The target is a bacterial metallothionein, a member of a family of small, cysteine-rich, metal-binding proteins. The site spans strands and neighbouring loops, mixing hydrophobic side chains with acidic and basic ones.

Target sequence: MQTILKSEITCPACGYKKEENMPTNACQFFYECKDCKIVLKPKEGDCCVYCSYGTVPCPPIQQNKSCC

The binder is an antibody Fv, starting from these heavy and light chains: VH: EVQLVESGGGLVQPGGSLRLSCAASGFTIRNYSMNWVRQAPGKGLEWVGEINVFVYPITTHYAESVKGRFTISRDDSKNSLYLQMNSLKTEDTAVYYCARGDLIEDRPGLFIPTFDPWGQGTTVTVSS VL: DIVMTQTPLSLSVTPGQPASISCKSSQSLLRSNGHTFLNWVLQKPGQSPQRLIYEVSKRFSGVPDRFSGSGSGTDFTLKISRVEAEDVGVYYCMQSLENPTFGQGTKLEIK

Structure prediction before any mutation:
Amino acid sequence: MQTILKSEITCPACGYKKEENMPTNACQFFYECKDCKIVLKPKEGDCCVYCSYGTVPCPPIQQNKSCC
Amino acid sequence: EVQLVESGGGLVQPGGSLRLSCAASGFTIRNYSMNWVRQAPGKGLEWVGEINVFVYPITTHYAESVKGRFTISRDDSKNSLYLQMNSLKTEDTAVYYCARGDLIEDRPGLFIPTFDPWGQGTTVTVSS
Amino acid sequence: DIVMTQTPLSLSVTPGQPASISCKSSQSLLRSNGHTFLNWVLQKPGQSPQRLIYEVSKRFSGVPDRFSGSGSGTDFTLKISRVEAEDVGVYYCMQSLENPTFGQGTKLEIK
């Protein structure tokens, strides 16, 4: 199964949507919204911001690896 | 205790180069955006640049007054931030502060960057 | 760059009296999520700058409640209800919406 590298992240503060290229070898924990500039972290229990707010999980999670 | 200590300031002639260091303790520099801010003698504060770690890939940004001449880098193994200053001008004379882009949780899981702490500053004098 | 303009540039106040500092930005600092990226910073004599207020009116921990911020959009005010000797220094407004920029500073002195 091919790892998906693009995810559309939705800012929970302002609703802004942005397609991002995800890190392939790391879990991104903090993310700055490109519109409202607030910094996000994952929801409780989630590994990275893409698992919480993106359309696909981060690459390590797709590959059945542990969180960062 | 969280601290920042700048070093490497000194006297340099116009056109010269100098590298400033900012040693961090009490936190891991890798996890935070970091900033340089300067203050010319008797003048106000001027932001110089940042290394922003809240984006992928990590980015650097600079004030127009230094763009192309100054470069921000870091060495995670030494927990240190650097400012490489080239083609120095007399108007670059200032006290240079480093400041951490600290995160204040405004709402659960939502953070606003702020400047804290600031270092004590290191003085750069560019003079003939 | 967003230009930040402070008035007055110097202020001399009798202890116990109020002080007021104005800051204007060349464009709105309000974003779609309702946050306004206006901050106040204090530099006491001989010291490094220190954080005071973020998001117009929110005090950082340890900042006395005699400091208050207000304003919206492009017009902002920092007030000190009763100035004390420890309040002397230079006050800067700063925008953090984009590459940060500072006002010119307002020097507060005690008469």

Numbering runs sequentially along each chain. At the start, heavy CDR-H2 meets target Met22, Pro23, Phe30, Glu32 and Val39, while CDR-H3 lies against target Phe30, Ile38, Val39 and Lys41. Light CDR-L1 covers target Ala13 and Asp35 through Ile38.

All structures and binding outcomes here are computed, not measured. Each variant is built on, and compared with, the best design so far, called the current lead.

Problem: What does light N33S, in CDR-L1, do?

Solution: It is predicted to improve binding and becomes the current lead. Serine rests against target Ala13 and Cys36, as asparagine did. The smaller side chain may fit more easily, but the unchanged contacts do not explain the gain.

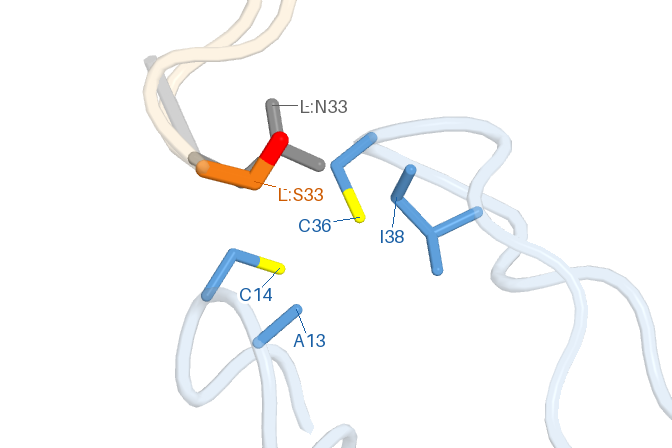
Light N33S beside target Ala13, Cys14, Cys36 and Ile38, with the old side chain gray, the new one orange and target residues blue. The close-ups each come from a single predicted structure, whose polar contacts are dashed; the text goes by what most predictions agree on, which may be fewer bonds.

Problem: How does heavy V55N/L103Y, spanning CDR-H2 and CDR-H3, fare?

Solution: The pair is predicted to impair binding severely and is dropped. Heavy Val55 lay against target Glu32, whereas asparagine only grazes target Gln28 and Lys34. Heavy Leu103 touched target Phe30 and Val39, but the larger tyrosine keeps only Phe30. Heavy Asn52 and the heavy Phe54 backbone also lose their hydrogen bonds to target Glu32. CDR-H2 seems unseated, though either edit could be responsible.

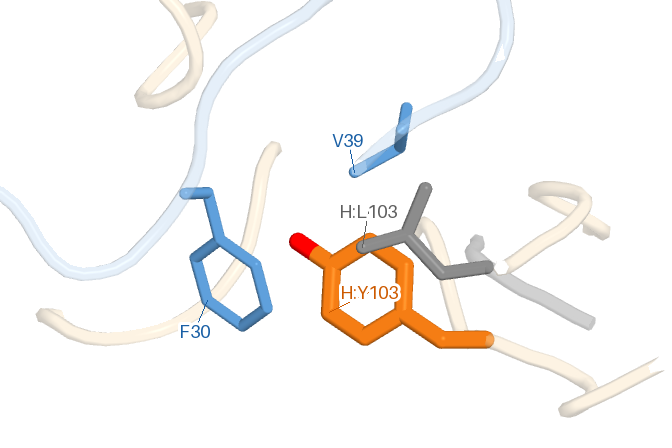
Heavy L103Y with target Phe30 and Val39.

Problem: What happens when light R31L puts a hydrophobic residue into CDR-L1?

Solution: Predicted binding is greatly impaired, so arginine stays. It formed a salt bridge with target Asp35 and a hydrogen bond to that residue's backbone. Leucine still touches target Cys36, but its side chain can make neither polar interaction. This target loop probably favors a hydrogen-bond donor, a positive charge, or both.

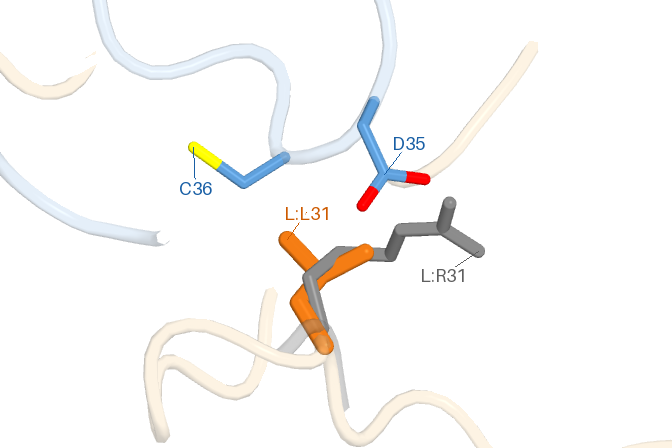
Light R31L with target Asp35 and Cys36.

Problem: Heavy F111Y adds a hydroxyl to a CDR-H3 ring. What follows?

Solution: Binding is predicted to stay about the same, and the current lead stands. Both rings lie against target Val39 and Lys41, and the backbone hydrogen bond to Val39 persists. The hydroxyl gains no evident partner.

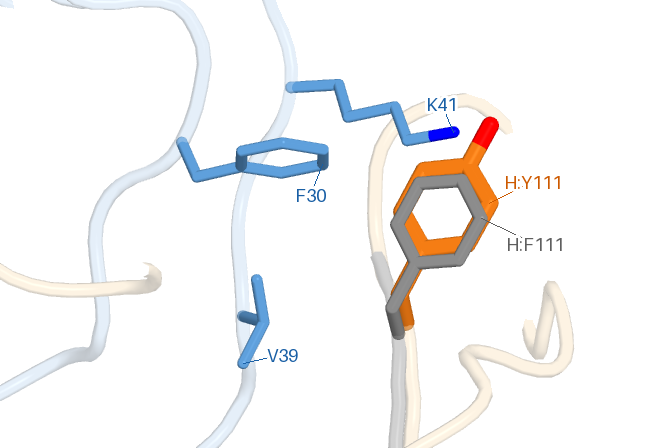
Heavy F111Y among target Phe30, Val39 and Lys41.

Problem: What if light S33G removes that CDR-L1 side chain altogether?

Solution: The prediction hardly moves, and serine is retained. Where serine sat against target Ala13 and Cys36, glycine only brushes them and Cys14. Close packing here therefore appears to contribute little.

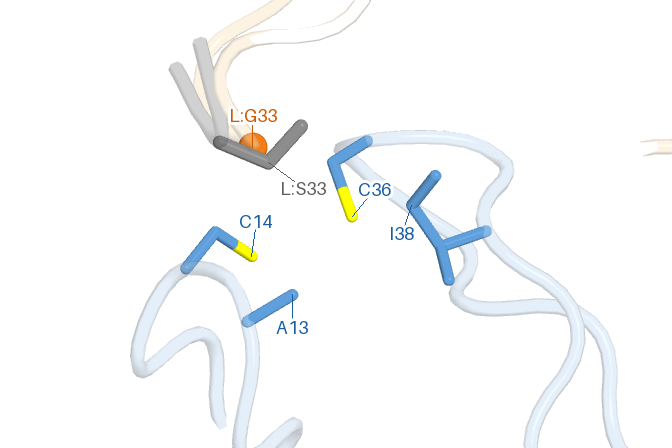
Light S33G near target Ala13, Cys14, Cys36 and Ile38.

Problem: Heavy Y56P/L110F takes an aromatic ring from CDR-H2 and adds one to CDR-H3. What is the result?

Solution: This variant is predicted to impair binding sharply and is set aside. Heavy Tyr56 covered target Met22 and Pro23, while proline meets target Glu20 and Tyr31 instead. Heavy Phe110 keeps leucine's contacts with target Ala13 and Ile38 and adds Pro12 and Leu40. Losing the tyrosine or constraining its loop may outweigh that wider reach, or the phenylalanine may itself crowd the site.

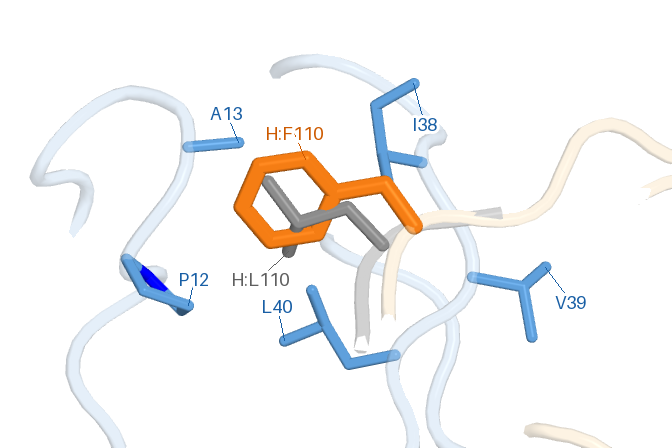
Heavy L110F with target Pro12, Ala13, Ile38, Val39 and Leu40.

Problem: How does the design respond to heavy P113K in CDR-H3?

Solution: Predicted binding improves, and the edit joins light N33S in the current lead. Proline touched only target Val39. Lysine keeps that contact and forms a salt bridge with target Glu32. Its hydrocarbon stem and charged tip seem well matched to a spot where hydrophobic and acidic residues sit close together.

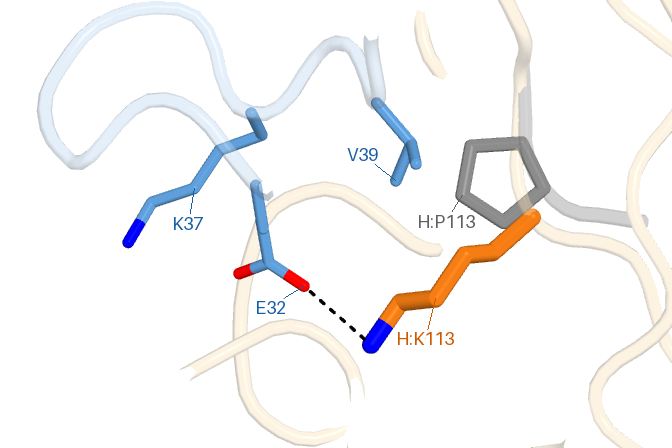
Heavy P113K with target Glu32, Lys37 and Val39.

Problem: What comes of heavy E105D/F111Y, two conservative edits in CDR-H3?

Solution: Together they are predicted to impair binding greatly, and neither is kept. Heavy Glu105 just reached target Lys41, but the shorter aspartate has no lasting contact. Heavy Tyr111 keeps its backbone bond and contacts at target Val39 and Lys41, but loses Phe30.

Elsewhere, heavy Tyr56 leaves target Met22 and light Phe37 leaves target Ile38. New contacts, from heavy Val55 to target Glu32, heavy Leu110 to target Pro12 and light Ser32 to target Asp35, do not compensate. F111Y alone was neutral, which points toward E105D or the combination, although that comparison used an earlier lead.

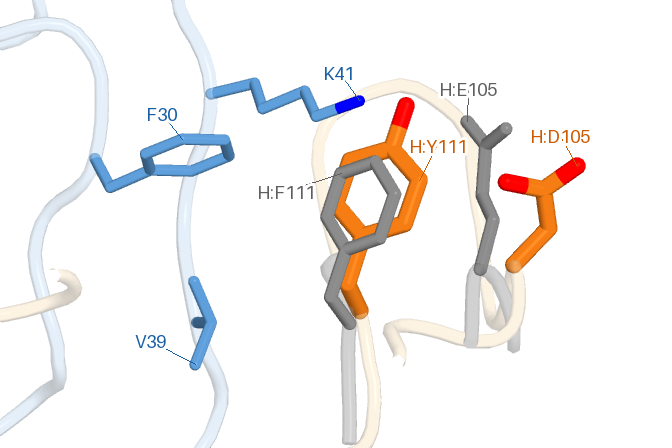
Heavy E105D/F111Y with target Phe30, Val39 and Lys41.

Problem: Heavy N52R/light S33M lengthens side chains in CDR-H2 and CDR-L1. How does it do?

Solution: A large impairment of binding is predicted, so the current lead holds. Heavy Arg52 replaces asparagine's hydrogen bond to target Glu32 with a salt bridge. Light Met33 keeps target Ala13 and Cys36 and reaches Ile38, which light Phe37 no longer touches. The new contacts look attractive and do not explain the result, though either longer side chain might strain the fit.

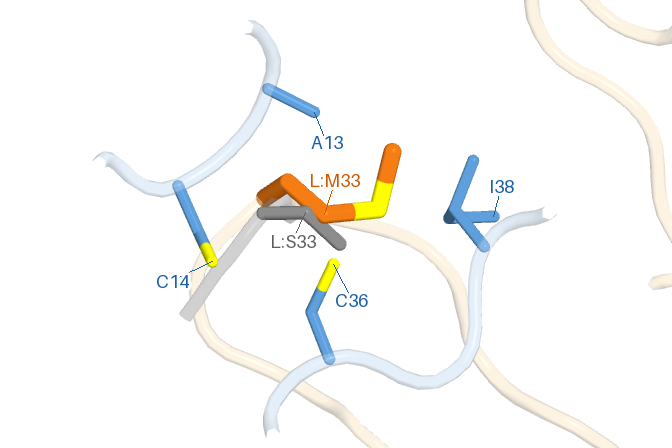
Light S33M beside target Ala13, Cys14, Cys36 and Ile38.

Problem: What about heavy L103V/K113D, which trims one CDR-H3 side chain and reverses another's charge?

Solution: It is predicted to impair binding severely and is discarded. Valine preserves leucine's contacts with target Phe30 and Val39, but heavy Asp113 loses both the salt bridge to target Glu32 and the Val39 contact. Hydrogen bonds from heavy Asn52 to target Glu32 and heavy Gly109 to target Lys41 disappear, and heavy Phe111 leaves target Phe30, although light Ser32 gains a bond to target Asp35. Repulsion between the new aspartate and target Glu32 is plausible, but the edits are not separated.

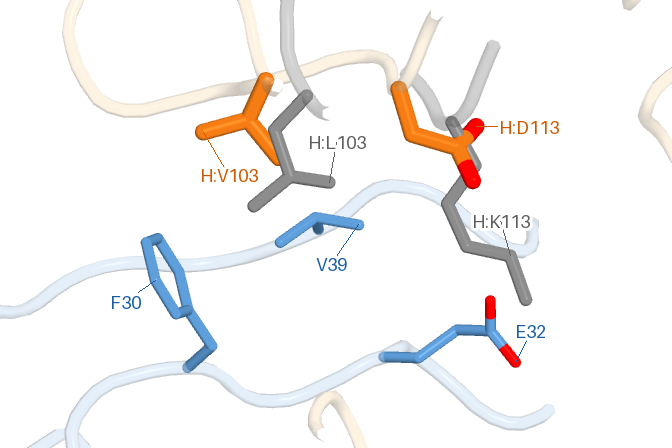
Heavy L103V/K113D with target Phe30, Glu32 and Val39.

Problem: How does heavy F111I/light L97I, in CDR-H3 and CDR-L3, compare?

Solution: This pair is predicted to impair binding and is not carried forward. Heavy Ile111 retains the ring's contacts with target Phe30, Val39 and Lys41, along with the backbone bond, and light residue 97 still skims target Lys37. Heavy Leu103 loses target Val39, while heavy Glu105 gains a salt bridge to target Lys41 and light Ser32 a hydrogen bond to target Asp35. An aromatic ring may support the surrounding packing better, though the light edit could contribute.

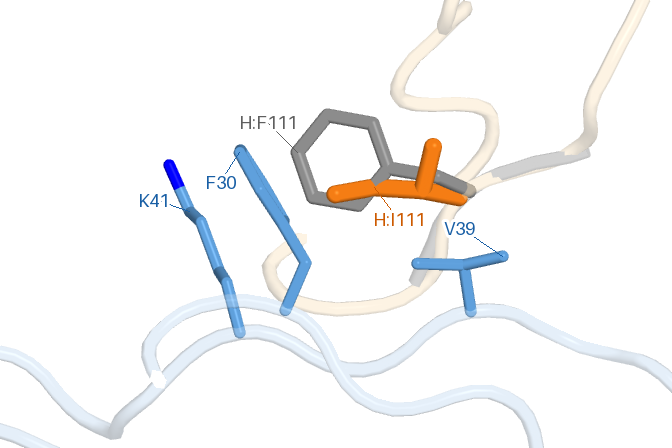
Heavy F111I among target Phe30, Val39 and Lys41.

Problem: What does heavy I112L, an exchange of isomers in CDR-H3, bring?

Solution: Predicted binding is essentially unchanged, so isoleucine remains. Leucine settles against target Ile38, which isoleucine only grazed, but the closer contact brings no clear benefit.

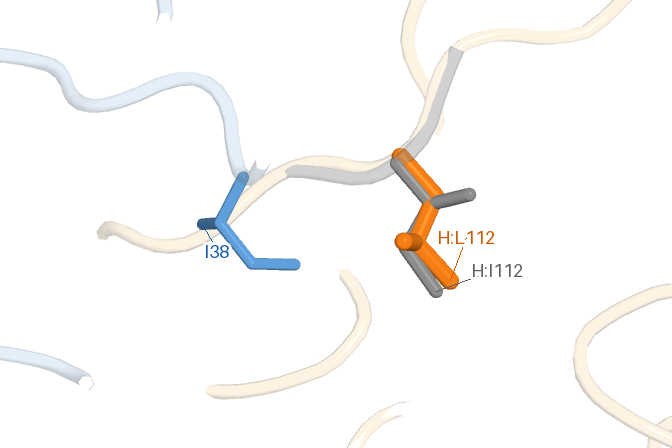
Heavy I112L next to target Ile38.

Problem: Where does heavy D106I/light H35N, in CDR-H3 and CDR-L1, leave the design?

Solution: The variant is predicted to improve binding, and both edits enter the current lead. Heavy Asp106 had no stable target contact, whereas isoleucine lightly touches target Ile38. Light Asn35 lies against that same residue, as histidine did, while light Phe37 loses touch with it. Removing a charge near this hydrophobic side chain may help, as may the smaller asparagine, but neither edit can be credited alone.

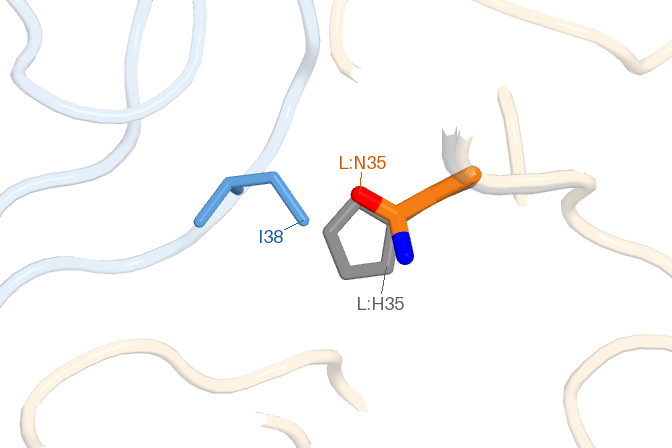
Light H35N next to target Ile38.

Problem: What is the effect of placing an acid in CDR-L3 with light L97D?

Solution: Little change in binding is predicted, and leucine is kept. Aspartate, like leucine, only brushes target Lys37 and forms no salt bridge. Light Arg31 now lies against that like-charged lysine and loses its salt bridge to target Asp35, suggesting that the bridge is dispensable.

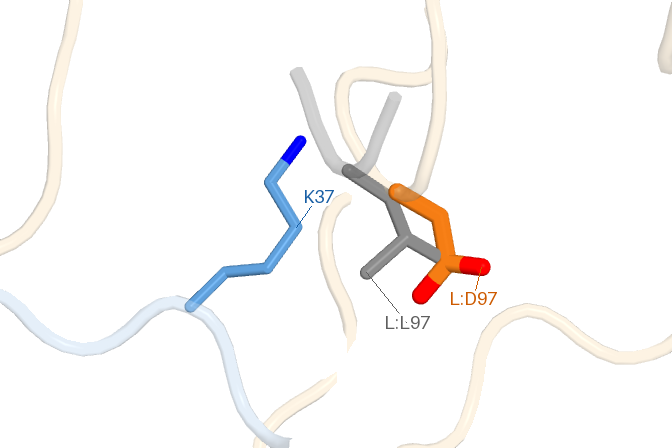
Light L97D near target Lys37.

Problem: How does light R31K/L97V, across CDR-L1 and CDR-L3, turn out?

Solution: It leaves predicted binding about level, and the current lead is unchanged. Light Lys31 lacks arginine's salt bridge but keeps the hydrogen bond to the target Asp35 backbone and the contact with target Cys36. Light Val97 stays at the fringe of target Lys37. Set beside R31L, this suggests that the hydrogen bond, or a basic side chain generally, matters more than the salt bridge.

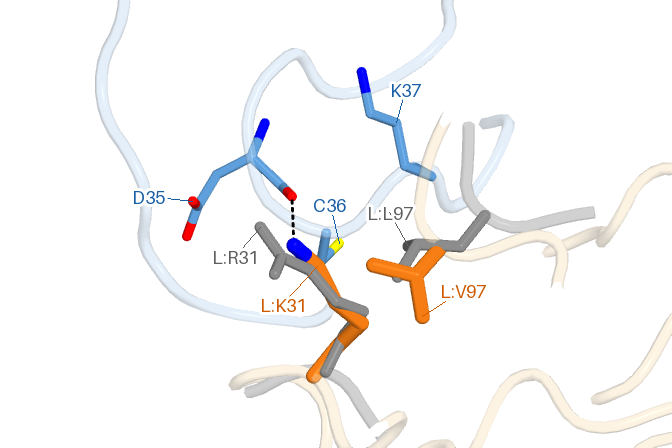
Light R31K/L97V with target Asp35, Cys36 and Lys37.

The best design overall carries heavy D106I/P113K and light N33S/H35N, and is predicted to bind far better than the start.

Final sequences: VH: EVQLVESGGGLVQPGGSLRLSCAASGFTIRNYSMNWVRQAPGKGLEWVGEINVFVYPITTHYAESVKGRFTISRDDSKNSLYLQMNSLKTEDTAVYYCARGDLIEIRPGLFIKTFDPWGQGTTVTVSS VL: DIVMTQTPLSLSVTPGQPASISCKSSQSLLRSSGNTFLNWVLQKPGQSPQRLIYEVSKRFSGVPDRFSGSGSGTDFTLKISRVEAEDVGVYYCMQSLENPTFGQGTKLEIK

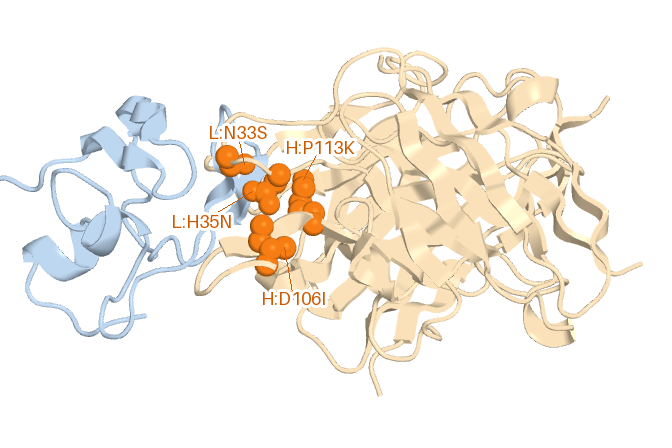
The whole final complex, with the target pale blue, the binder pale orange and side chains that differ from the start as orange spheres.

The predictions favor a binder that covers target Phe30 and Val39 with hydrophobic side chains, here heavy Phe54, Leu103 and Phe111, while heavy Tyr56 covers target Met22 and Pro23. Backbone hydrogen bonds from heavy Phe54, Gly109 and Phe111 align the loops with target Glu32, Lys41 and Val39. Target Glu32 is best served by a lysine at heavy 113 alongside the neutral donor heavy Asn52.

On the light chain, the predictions favor a basic donor at position 31 for the target Asp35 backbone, and a small residue at position 33. Around target Ile38, they favor heavy Ile106 and light Asn35 as a pair. Light 97 and heavy 112 appear more permissive.

They argue against leucine at light 31 and, less certainly because those edits came in pairs, against an acid at heavy 113, losing the rings at heavy 56 or 111, or disturbing the CDR-H2 hydrogen bonds to target Glu32. Extra bulk that gains new contacts while displacing established ones is also disfavored.